The target is a cupin domain-containing protein from the Terrabacteria group.

Target sequence: MKQKEYFIEHLKLQKHVEGGWYAKTYASDITINDKSIASSIYFLLDDTNFSAYHKLTSDEIWYYHYGSSLHVSMIDLEGTLHDIKIGPNLEEGEVLQYTVPKEWIFASYVETGFSVVGCMVAPGFTYDDFKLYSYPELVERYPQHQSMIRKLTR

Starting nanobody, numbered sequentially rather than by an antibody scheme: QVQLQESGGGLVQPGGSLRLSCAASGFNLYYYWISWVRQAPGEGREWVSYILMQVNLAYYARSVKGRFTIARDNVKNTLYLLMDSLKSDDTAVYYCARSTTPPRKLEGFDHWGQGTQVTVSS

In silico complex, binder last:
């Protein structure tokens, strides 16, 4: 079993201010409306942190690479909460990849250990397309999800 | 409003085939776990299969594995259950149901269809 430090070192991952470790892997030179048509990263998350609830104006595809399963927790356009496990145990309902639709509010966490995934955004990521949510902001809109919102906001 | 409507049930002889449909309105099947659940006369509900349509990841109960197949039509927002080699034990009302997590047993469904009757009899 490889440890998280192995991946941090070999993939040259950088600590992310909002949680986890990442490295950019790809950004297409092809653009539409002044945005790259796709960009991607490696992302590593362990059980001591989480990626807080945020929204993009692009779809984001998650790809399992190694380690523990990773939860992607989402609030859809109707306010319904989803939880998808990115992982190798297909017979347990884990998926090797999953597309988070644009405009859904989503977060991620790992219950034990660490997970290494790929994340691809199409059209490519810009901070103009990104919105991070705070606890008061989300719980006011979705009080029915207060427990998960408290867990996955800063 | 979220609705699921099953159709395609009927009377069939043992060894025969049927195709059930689960048509969805008010939401996109693509992003949800959709399950087939059946209930035989005088019995409790039995999980048959489920799929996450986005990734075409389908699972089947041991009693139907190899005989039943889930198929989809994303354009029609419709899921199918293709039932082959039908046995008298497959006689039941078949329901489709939705969840936002992988179903465990018969828990976690937030919407159910009304059901369609399948009768396997000679």
């Amino acid at each position: 079993m490889k440890q998280k430090e192995y991946f941090i070192e070999h993939l040259k991952l950088q600590k992310h201010v909002e949680g986890g470790w990442y490295a950019k892997t790809y950004a297409s030179d092809i653009t539409i409306n002044d945005k790259s048509i796709a960009s991607s990263i490696y992302f590593l998350l362990d059980d001591t942190n989480f990626s807080a609830y945020h929204k993009l104006t692009s779809d984001e595809i998650w790809y399992y690479h190694y380690g523990s399963s990773l939860h992607v927790s989402m609030i859809d356009l109707e306010g319904t909460l989803h939880d998808i496990k990115i992982g190798p145990n297909l017979e347990e309902g884990e998926v090797l990849q999953y597309t988070v639709p644009k405009e859904w509010i989503f977060a991620s966490y790992v219950e034990t250990g660490f997970s290494v995934v790929g994340c691809m955004v199409a059209p490519g990521f810009t901070y103009d397309d990104f919105k991070l949510y705070s606890y008061p902001e989300l719980v006011e809109r979705y009080p029915q999800h207060q427990s998960m919102i408290r867990k996955l906001t800063r | 409003q979220v609705q699921l409507q099953e159709s395609g049930g009927g009377l069939v002889q043992p060894g025969g085939s049927l195709r059930l449909s689960c048509a969805a309105s008010g939401f996109n099947l693509y992003y949800y776990w959709i399950s087939w659940v059946r209930q035989a006369p005088g019995e409790g509900r039995e999980w048959v299969s489920y799929i996450l349509m986005q990734v075409n990841l389908a699972y089947y109960a041991r009693s139907v594995k190899g005989r039943f197949t889930i198929a989809r039509d994303n354009v029609k927002n419709t899921l199918y259950l293709l039932m082959d080699s039908l046995k008298s034990d497959d006689t039941a009302v078949y329901y489709c149901a939705r969840s936002t997590t992988p179903p465990r047993k018969l828990e976690g469904f937030d919407h159910w269809g009304q059901g369609t009757q399948v009768t396997v009899s000679s």

All structures and outcomes below come from computational predictions of the binding interface, not from measurements.

## Variant 1: G26N and V55Y

G26N in CDR1 with V55Y in CDR2 ranks lower than the starting design, which remains the running best. Position 26 loses its faint contact with target E78. Y55 trades valine's contact with target V95 for packing on Q97 and a hydrogen bond to the Y98 backbone, so an added hydrogen bond does not guarantee a gain.

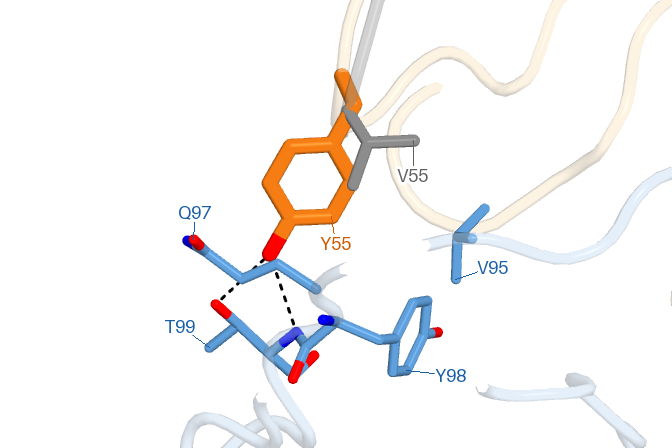
V55Y near target V95, Q97 and Y98, with the old side chain gray, the new one orange and target residues blue. The close-ups each come from a single predicted structure, whose polar contacts are dashed; the text counts only contacts that most of the models share.

## Variant 2: L52V and Q54W

The CDR2 edits L52V and Q54W score far below the running best. L52 and Q54 normally rest against target Y98, and Q54 also hydrogen-bonds to the target T99 backbone. The variant cannot be placed reliably, perhaps because a shortened side chain beside a bulky ring fits this strand poorly.

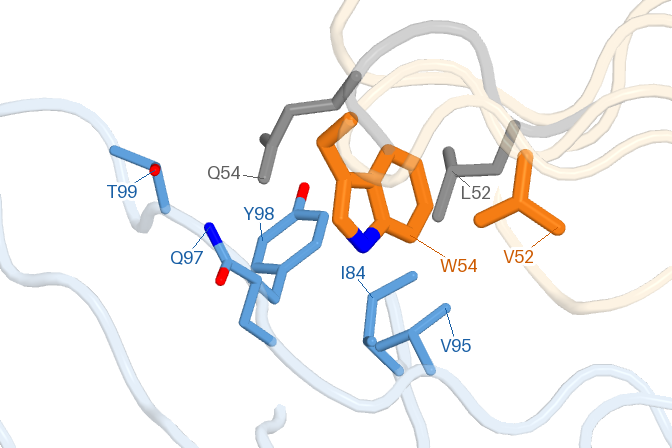
L52V and Q54W laid onto the earlier pose, near target V95, Y98 and T99.

## Variant 3: Y59F and R104F

With Y59F in CDR2 and R104F in CDR3, the nanobody is predicted to bind better and becomes the running best. Removing the hydroxyl at 59 ends the hydrogen bonds to the backbone of target L90 and E91, but the ring still packs there. Binder F104 lies against target E92 and G93, whereas arginine has no stable contact. Glycine leaves the backbone exposed, which may suit a flat ring.

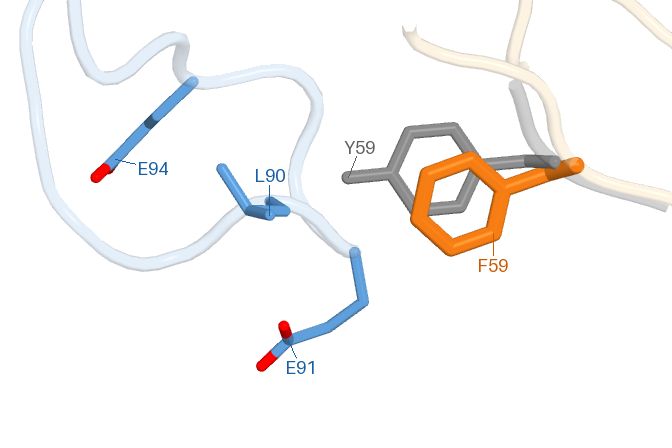
Y59F beside target L90, E91 and E94.

## Variant 4: Y50K and L57Q

Y50K and L57Q, both in CDR2, come out ahead in the prediction and are carried forward. Position 50 gives up a marginal contact with target E91. Q57 keeps leucine's packing on target L90, and its amide adds a hydrogen bond to the E94 backbone.

Other contacts shift too. The backbone of binder Y31 bonds to target Y98, Y32 meets target W104, and V2 meets target E78, while T100 loses its bond to the target L81 backbone.

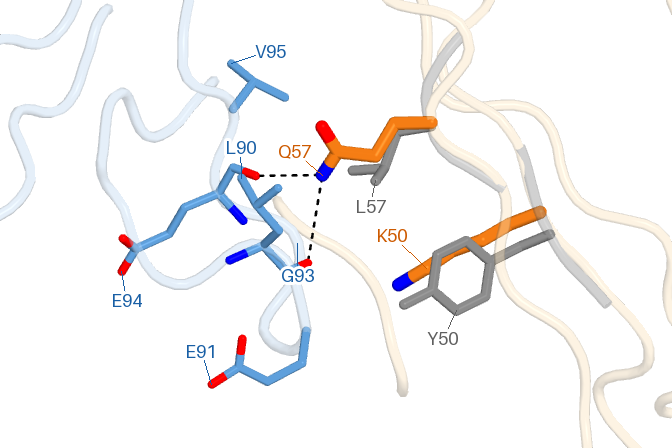
L57Q and Y50K near target L90, E91 and E94.

## Variant 5: Y32F and Q57L

Pairing Y32F in CDR1 with the reversion Q57L ranks lower than the running best. F32 still touches target H82, but it lacks the hydroxyl that bonds to D76 and leaves target W104. L57 cannot bond to the target E94 backbone. Either missing polar group could explain the drop.

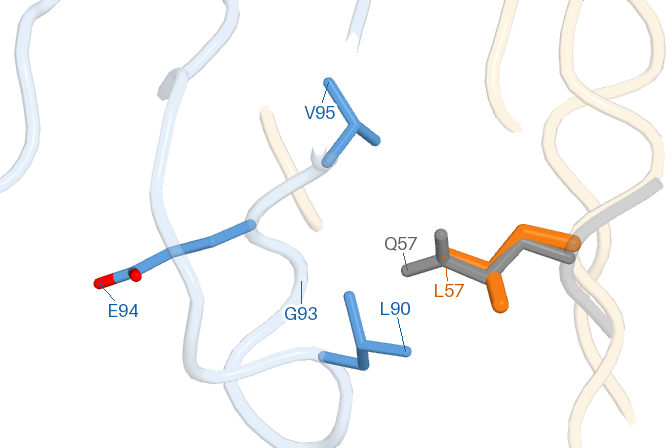
Q57L beside target L90 and E94.

## Variant 6: Q54H and P102W

Q54H in CDR2 with P102W in CDR3 is predicted to bind far worse. Histidine preserves the bond to the target T99 backbone, though not the packing on that residue. W102 extends beyond proline's contact with target K85 onto E92 and G93, and binder F104 loses its hold there. The tryptophan may be displacing a ring that already serves this patch well.

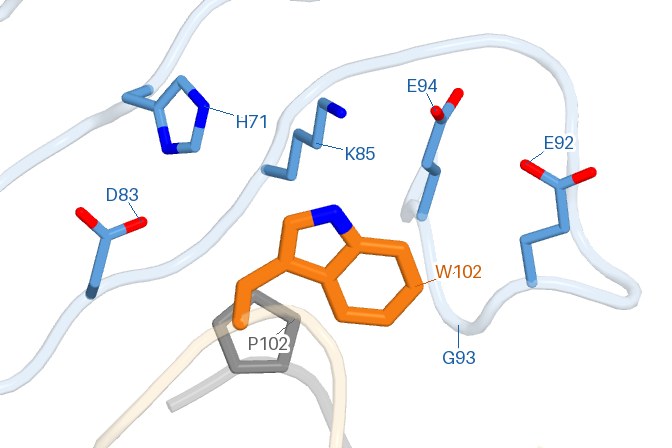
P102W near target K85, E92 and G93.

## Variant 7: Y31R, Q57R and R98Q

Y31R, Q57R and R98Q, one in each CDR, rank far lower together. No dependable binding pose emerges, so the cause is uncertain. The edits put at risk Y31's packing on target P101 and W104, Q57's bond to target E94, and the salt bridge from binder R98 to target E78.

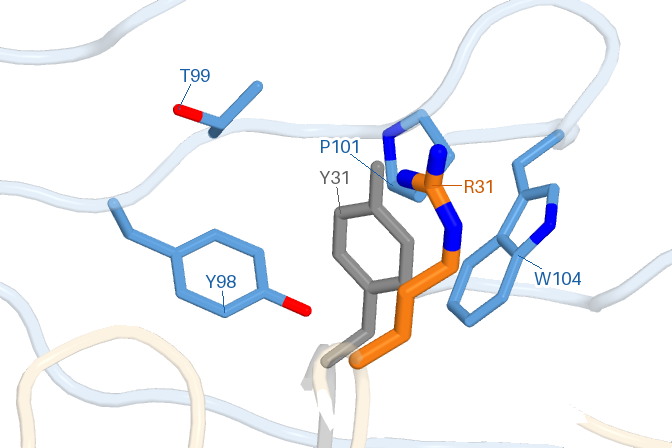
Y31R near target Y98, P101 and W104.

## Variant 8: Q57L and F104L

The prediction puts Q57L with the CDR3 edit F104L far behind. The bond to target E94 disappears again, and L104 does not take over the ring's contacts with target E91 through G93. The fall is larger than in variant 5, which shares Q57L, suggesting that the ring matters.

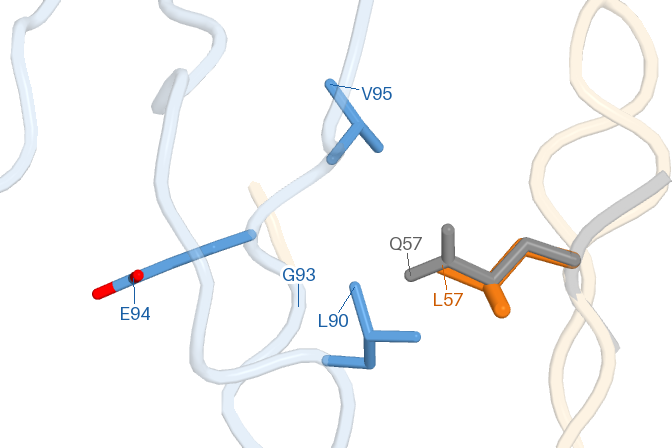
Q57L with target L90, G93, E94 and V95.

## Variant 9: Y32M and Q57V

Y32M and Q57V, in CDR1 and CDR2, score far below the running best. Methionine keeps contact with target H82 but loses D76 and W104. Valine, shorter than glutamine and nonpolar, holds neither target L90 nor E94. Hydrophobic character alone seems insufficient at these positions.

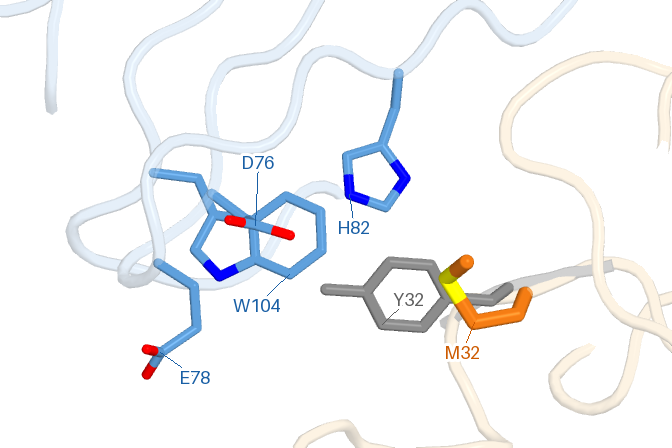
Y32M near target D76, H82 and W104.

## Variant 10: Y32L, Q54L and R98H

Spread across the three CDRs, Y32L, Q54L and R98H are predicted to bind far worse. The pose is too uncertain to read new contacts from. The leucines cannot make the earlier side-chain hydrogen bonds to target D76 and T99, and a shorter, mostly neutral histidine is probably a poor partner for target E78.

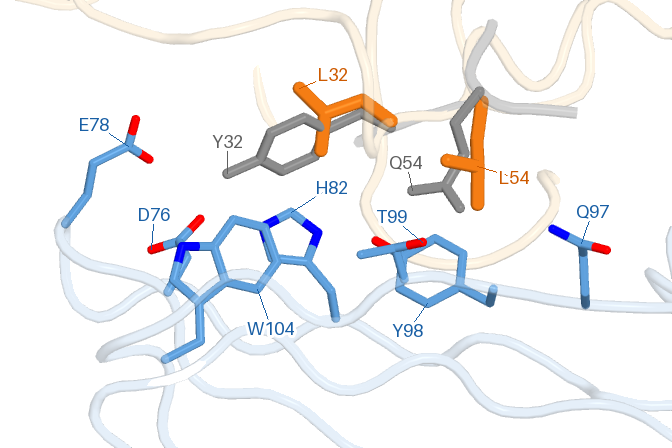
Q54L and Y32L laid onto the earlier pose, near target D76, H82, Y98 and T99.

## Variant 11: Q57L and F104I

Combining Q57L with F104I ranks far lower. L57 touches target L90 without bonding to E94, and I104 makes no lasting contact with the target. As in variant 8, a branched aliphatic side chain appears unable to replace a broad aromatic face.

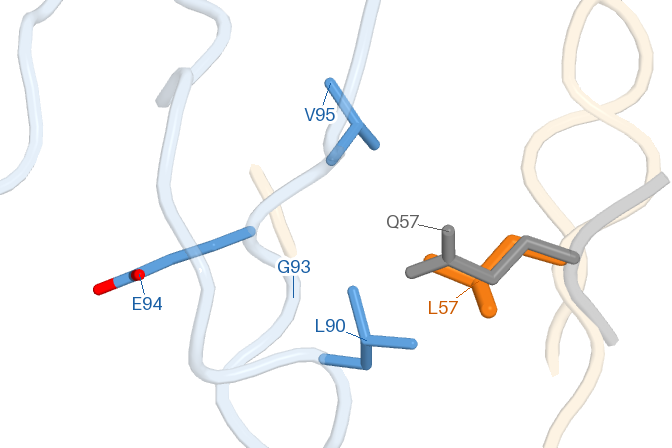
Q57L beside the target loop containing L90 and E94.

## Variant 12: Y32F, Q57L and F59Y

Y32F, Q57L and the CDR2 reversion F59Y come out far behind. The bonds to target D76 and E94 are lost. Y59 regains a bond to the target L90 backbone but stops packing on E91, and L57 slips off L90. Only F59Y separates this from the milder loss of variant 5, which points to phenylalanine as the preferred ring at 59.

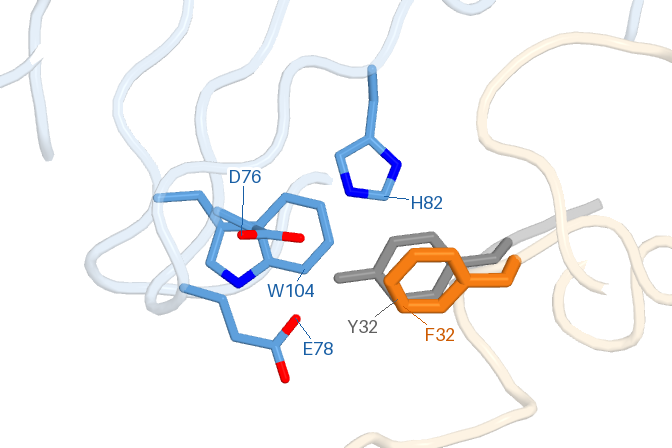
Y32F near target D76, H82 and W104.

## Variant 13: G26L, Y32R and T100Y

G26L and Y32R in CDR1, with T100Y in CDR3, score below the running best. L26 only grazes target E78, as glycine does, and Y100 retains threonine's contacts with target H82 and the D83 backbone. R32 forms a salt bridge with target D76 and stays on H82, but loses target W104. Charge pairing may not repay the lost ring packing, although no edit is isolated here.

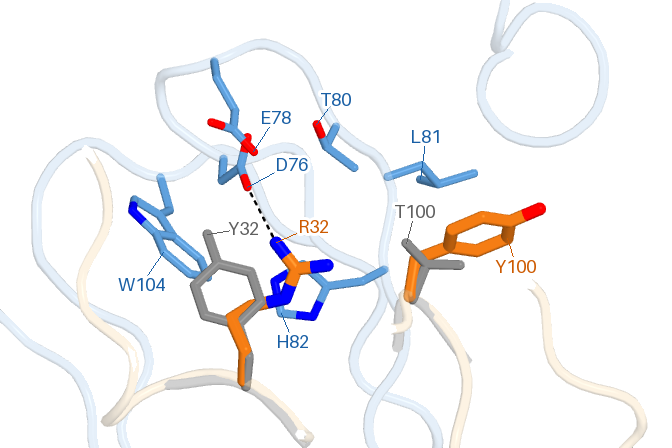
Y32R and T100Y near target D76, H82 and W104.

## Variant 14: F27N, S99Q and P102A

F27N in CDR1, with S99Q and P102A in CDR3, ranks higher, and all three edits enter the running best. Where F27 merely brushes target E78, the small polar N27 hydrogen-bonds to D76. Binder Q99 stays at the fringe of target H82, and A102 gives up proline's contact with target K85.

Elsewhere, the backbone of binder Q1 bonds to target E78 and P103 settles on target G93, while V2 and T100 lose packing contacts. The N27 bond is a plausible source of the gain, but the credit belongs to the set.

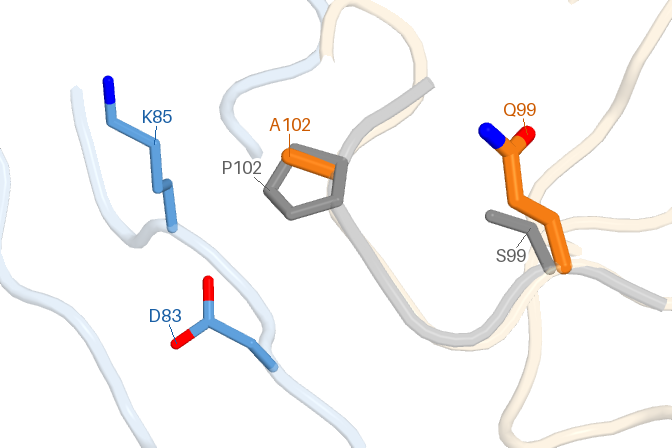
P102A and S99Q with target D83 and K85.

## Variant 15: Y32G and T101S

With Y32G in CDR1 and T101S in CDR3, the design is predicted to bind far worse. Binder position 101 skims target D83 either way. Glycine at 32 abandons target D76, H82 and W104, making it the likelier cause, and a new bond from binder N28 to D76 does not rescue the variant.

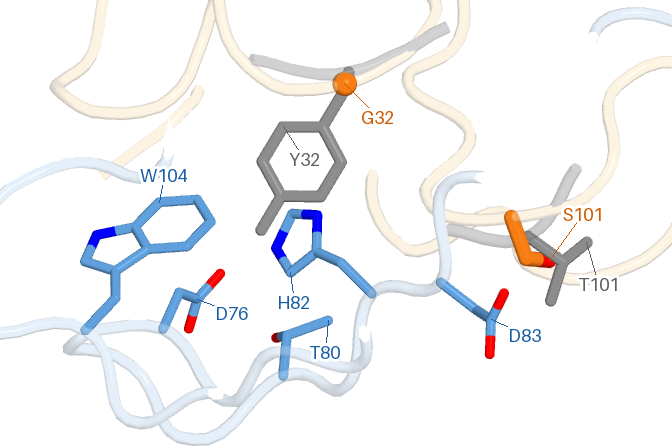
Y32G and T101S near target D76, H82, D83 and W104.

## Variant 16: K50Y, A58I and A102P

K50Y and A58I in CDR2, with A102P in CDR3, rank about level with the running best and are not kept. Positions 50 and 58 have no persistent target contact before or after, while proline adds packing on target D83 and K85. Barring effects that cancel, this suggests that Y50K and P102A contribute little to the earlier gains.

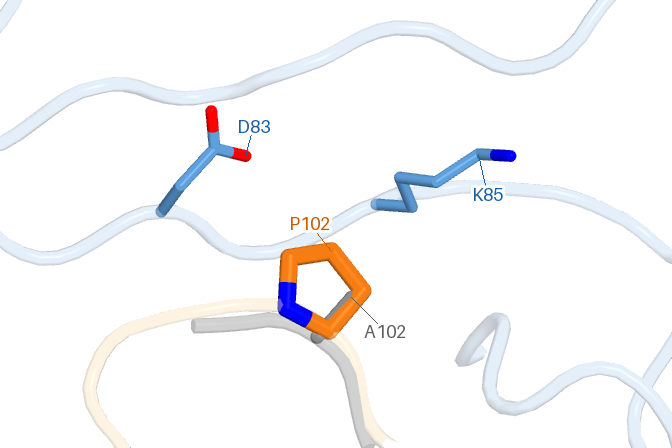
A102P beside target D83 and K85.

## Variant 17: Y31I and K105N

The variant carrying Y31I in CDR1 and K105N in CDR3 comes out far behind. I31 keeps tyrosine's partners, target Y98, P101 and W104, and position 105 has no stable contact either way, so the local contacts do not explain the result. Indirect changes may matter, including the loss of binder Y32's bond to target D76.

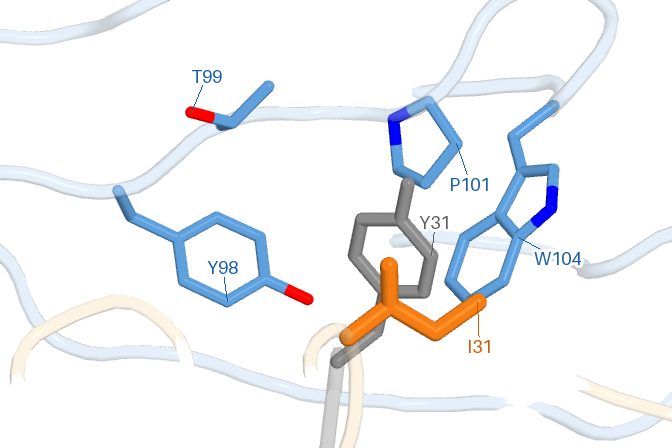
Y31I near target Y98, P101 and W104.

## Variant 18: L52F and F59K

The CDR2 pair L52F and F59K scores far below the running best. F52 keeps target Y98 and adds V95, but K59 retains only target E91, losing L90 and G93. Binder P103 and F104 also lose contacts on that loop. Lysine may cover it poorly despite the nearby glutamates, though the larger residue at 52 could also contribute.

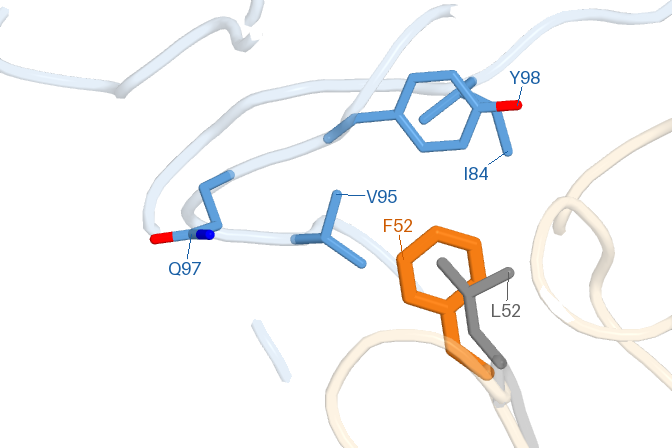
L52F near target I84, V95 and Y98.

## The overall best design

Variant 14 is the overall best and is predicted to bind far better than the starting design, with a confidently modelled interface. It carries F27N, Y50K, L57Q, Y59F, S99Q, P102A and R104F.

Final sequence: QVQLQESGGGLVQPGGSLRLSCAASGNNLYYYWISWVRQAPGEGREWVSKILMQVNQAFYARSVKGRFTIARDNVKNTLYLLMDSLKSDDTAVYYCARQTTAPFKLEGFDHWGQGTQVTVSS

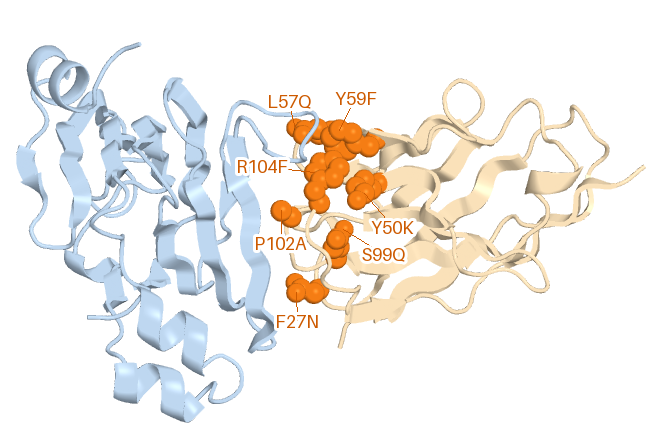
The final complex, with the target pale blue, the binder pale orange and side chains that differ from the start as orange spheres.

## What this target wants from a binder

On the target loop from L90 to E94, the predictions favor phenylalanines at binder positions 59 and 104, with glutamine at 57 to bond to the backbone. Although this loop is acidic, designs with a positive charge at any of these positions rank lower.

Around target D76, H82, P101 and W104, they favor tyrosines at binder 31 and 32, and probably a small hydrogen-bond donor at 27. Y32 supplies both a ring and a hydroxyl, and every variant replacing it falls behind. Along the target strands, the favored design keeps compact hydrophobic residues at binder 52 and 55, glutamine at 54 for the target T99 backbone, and a backbone bond from binder 100 to target D83.

Because the edits come in groups, these preferences are inferences. Taken together, the predictions argue against swapping interface rings for aliphatic or charged side chains, removing the amides at binder 54 and 57, and adding bulk at 102 that competes with F104.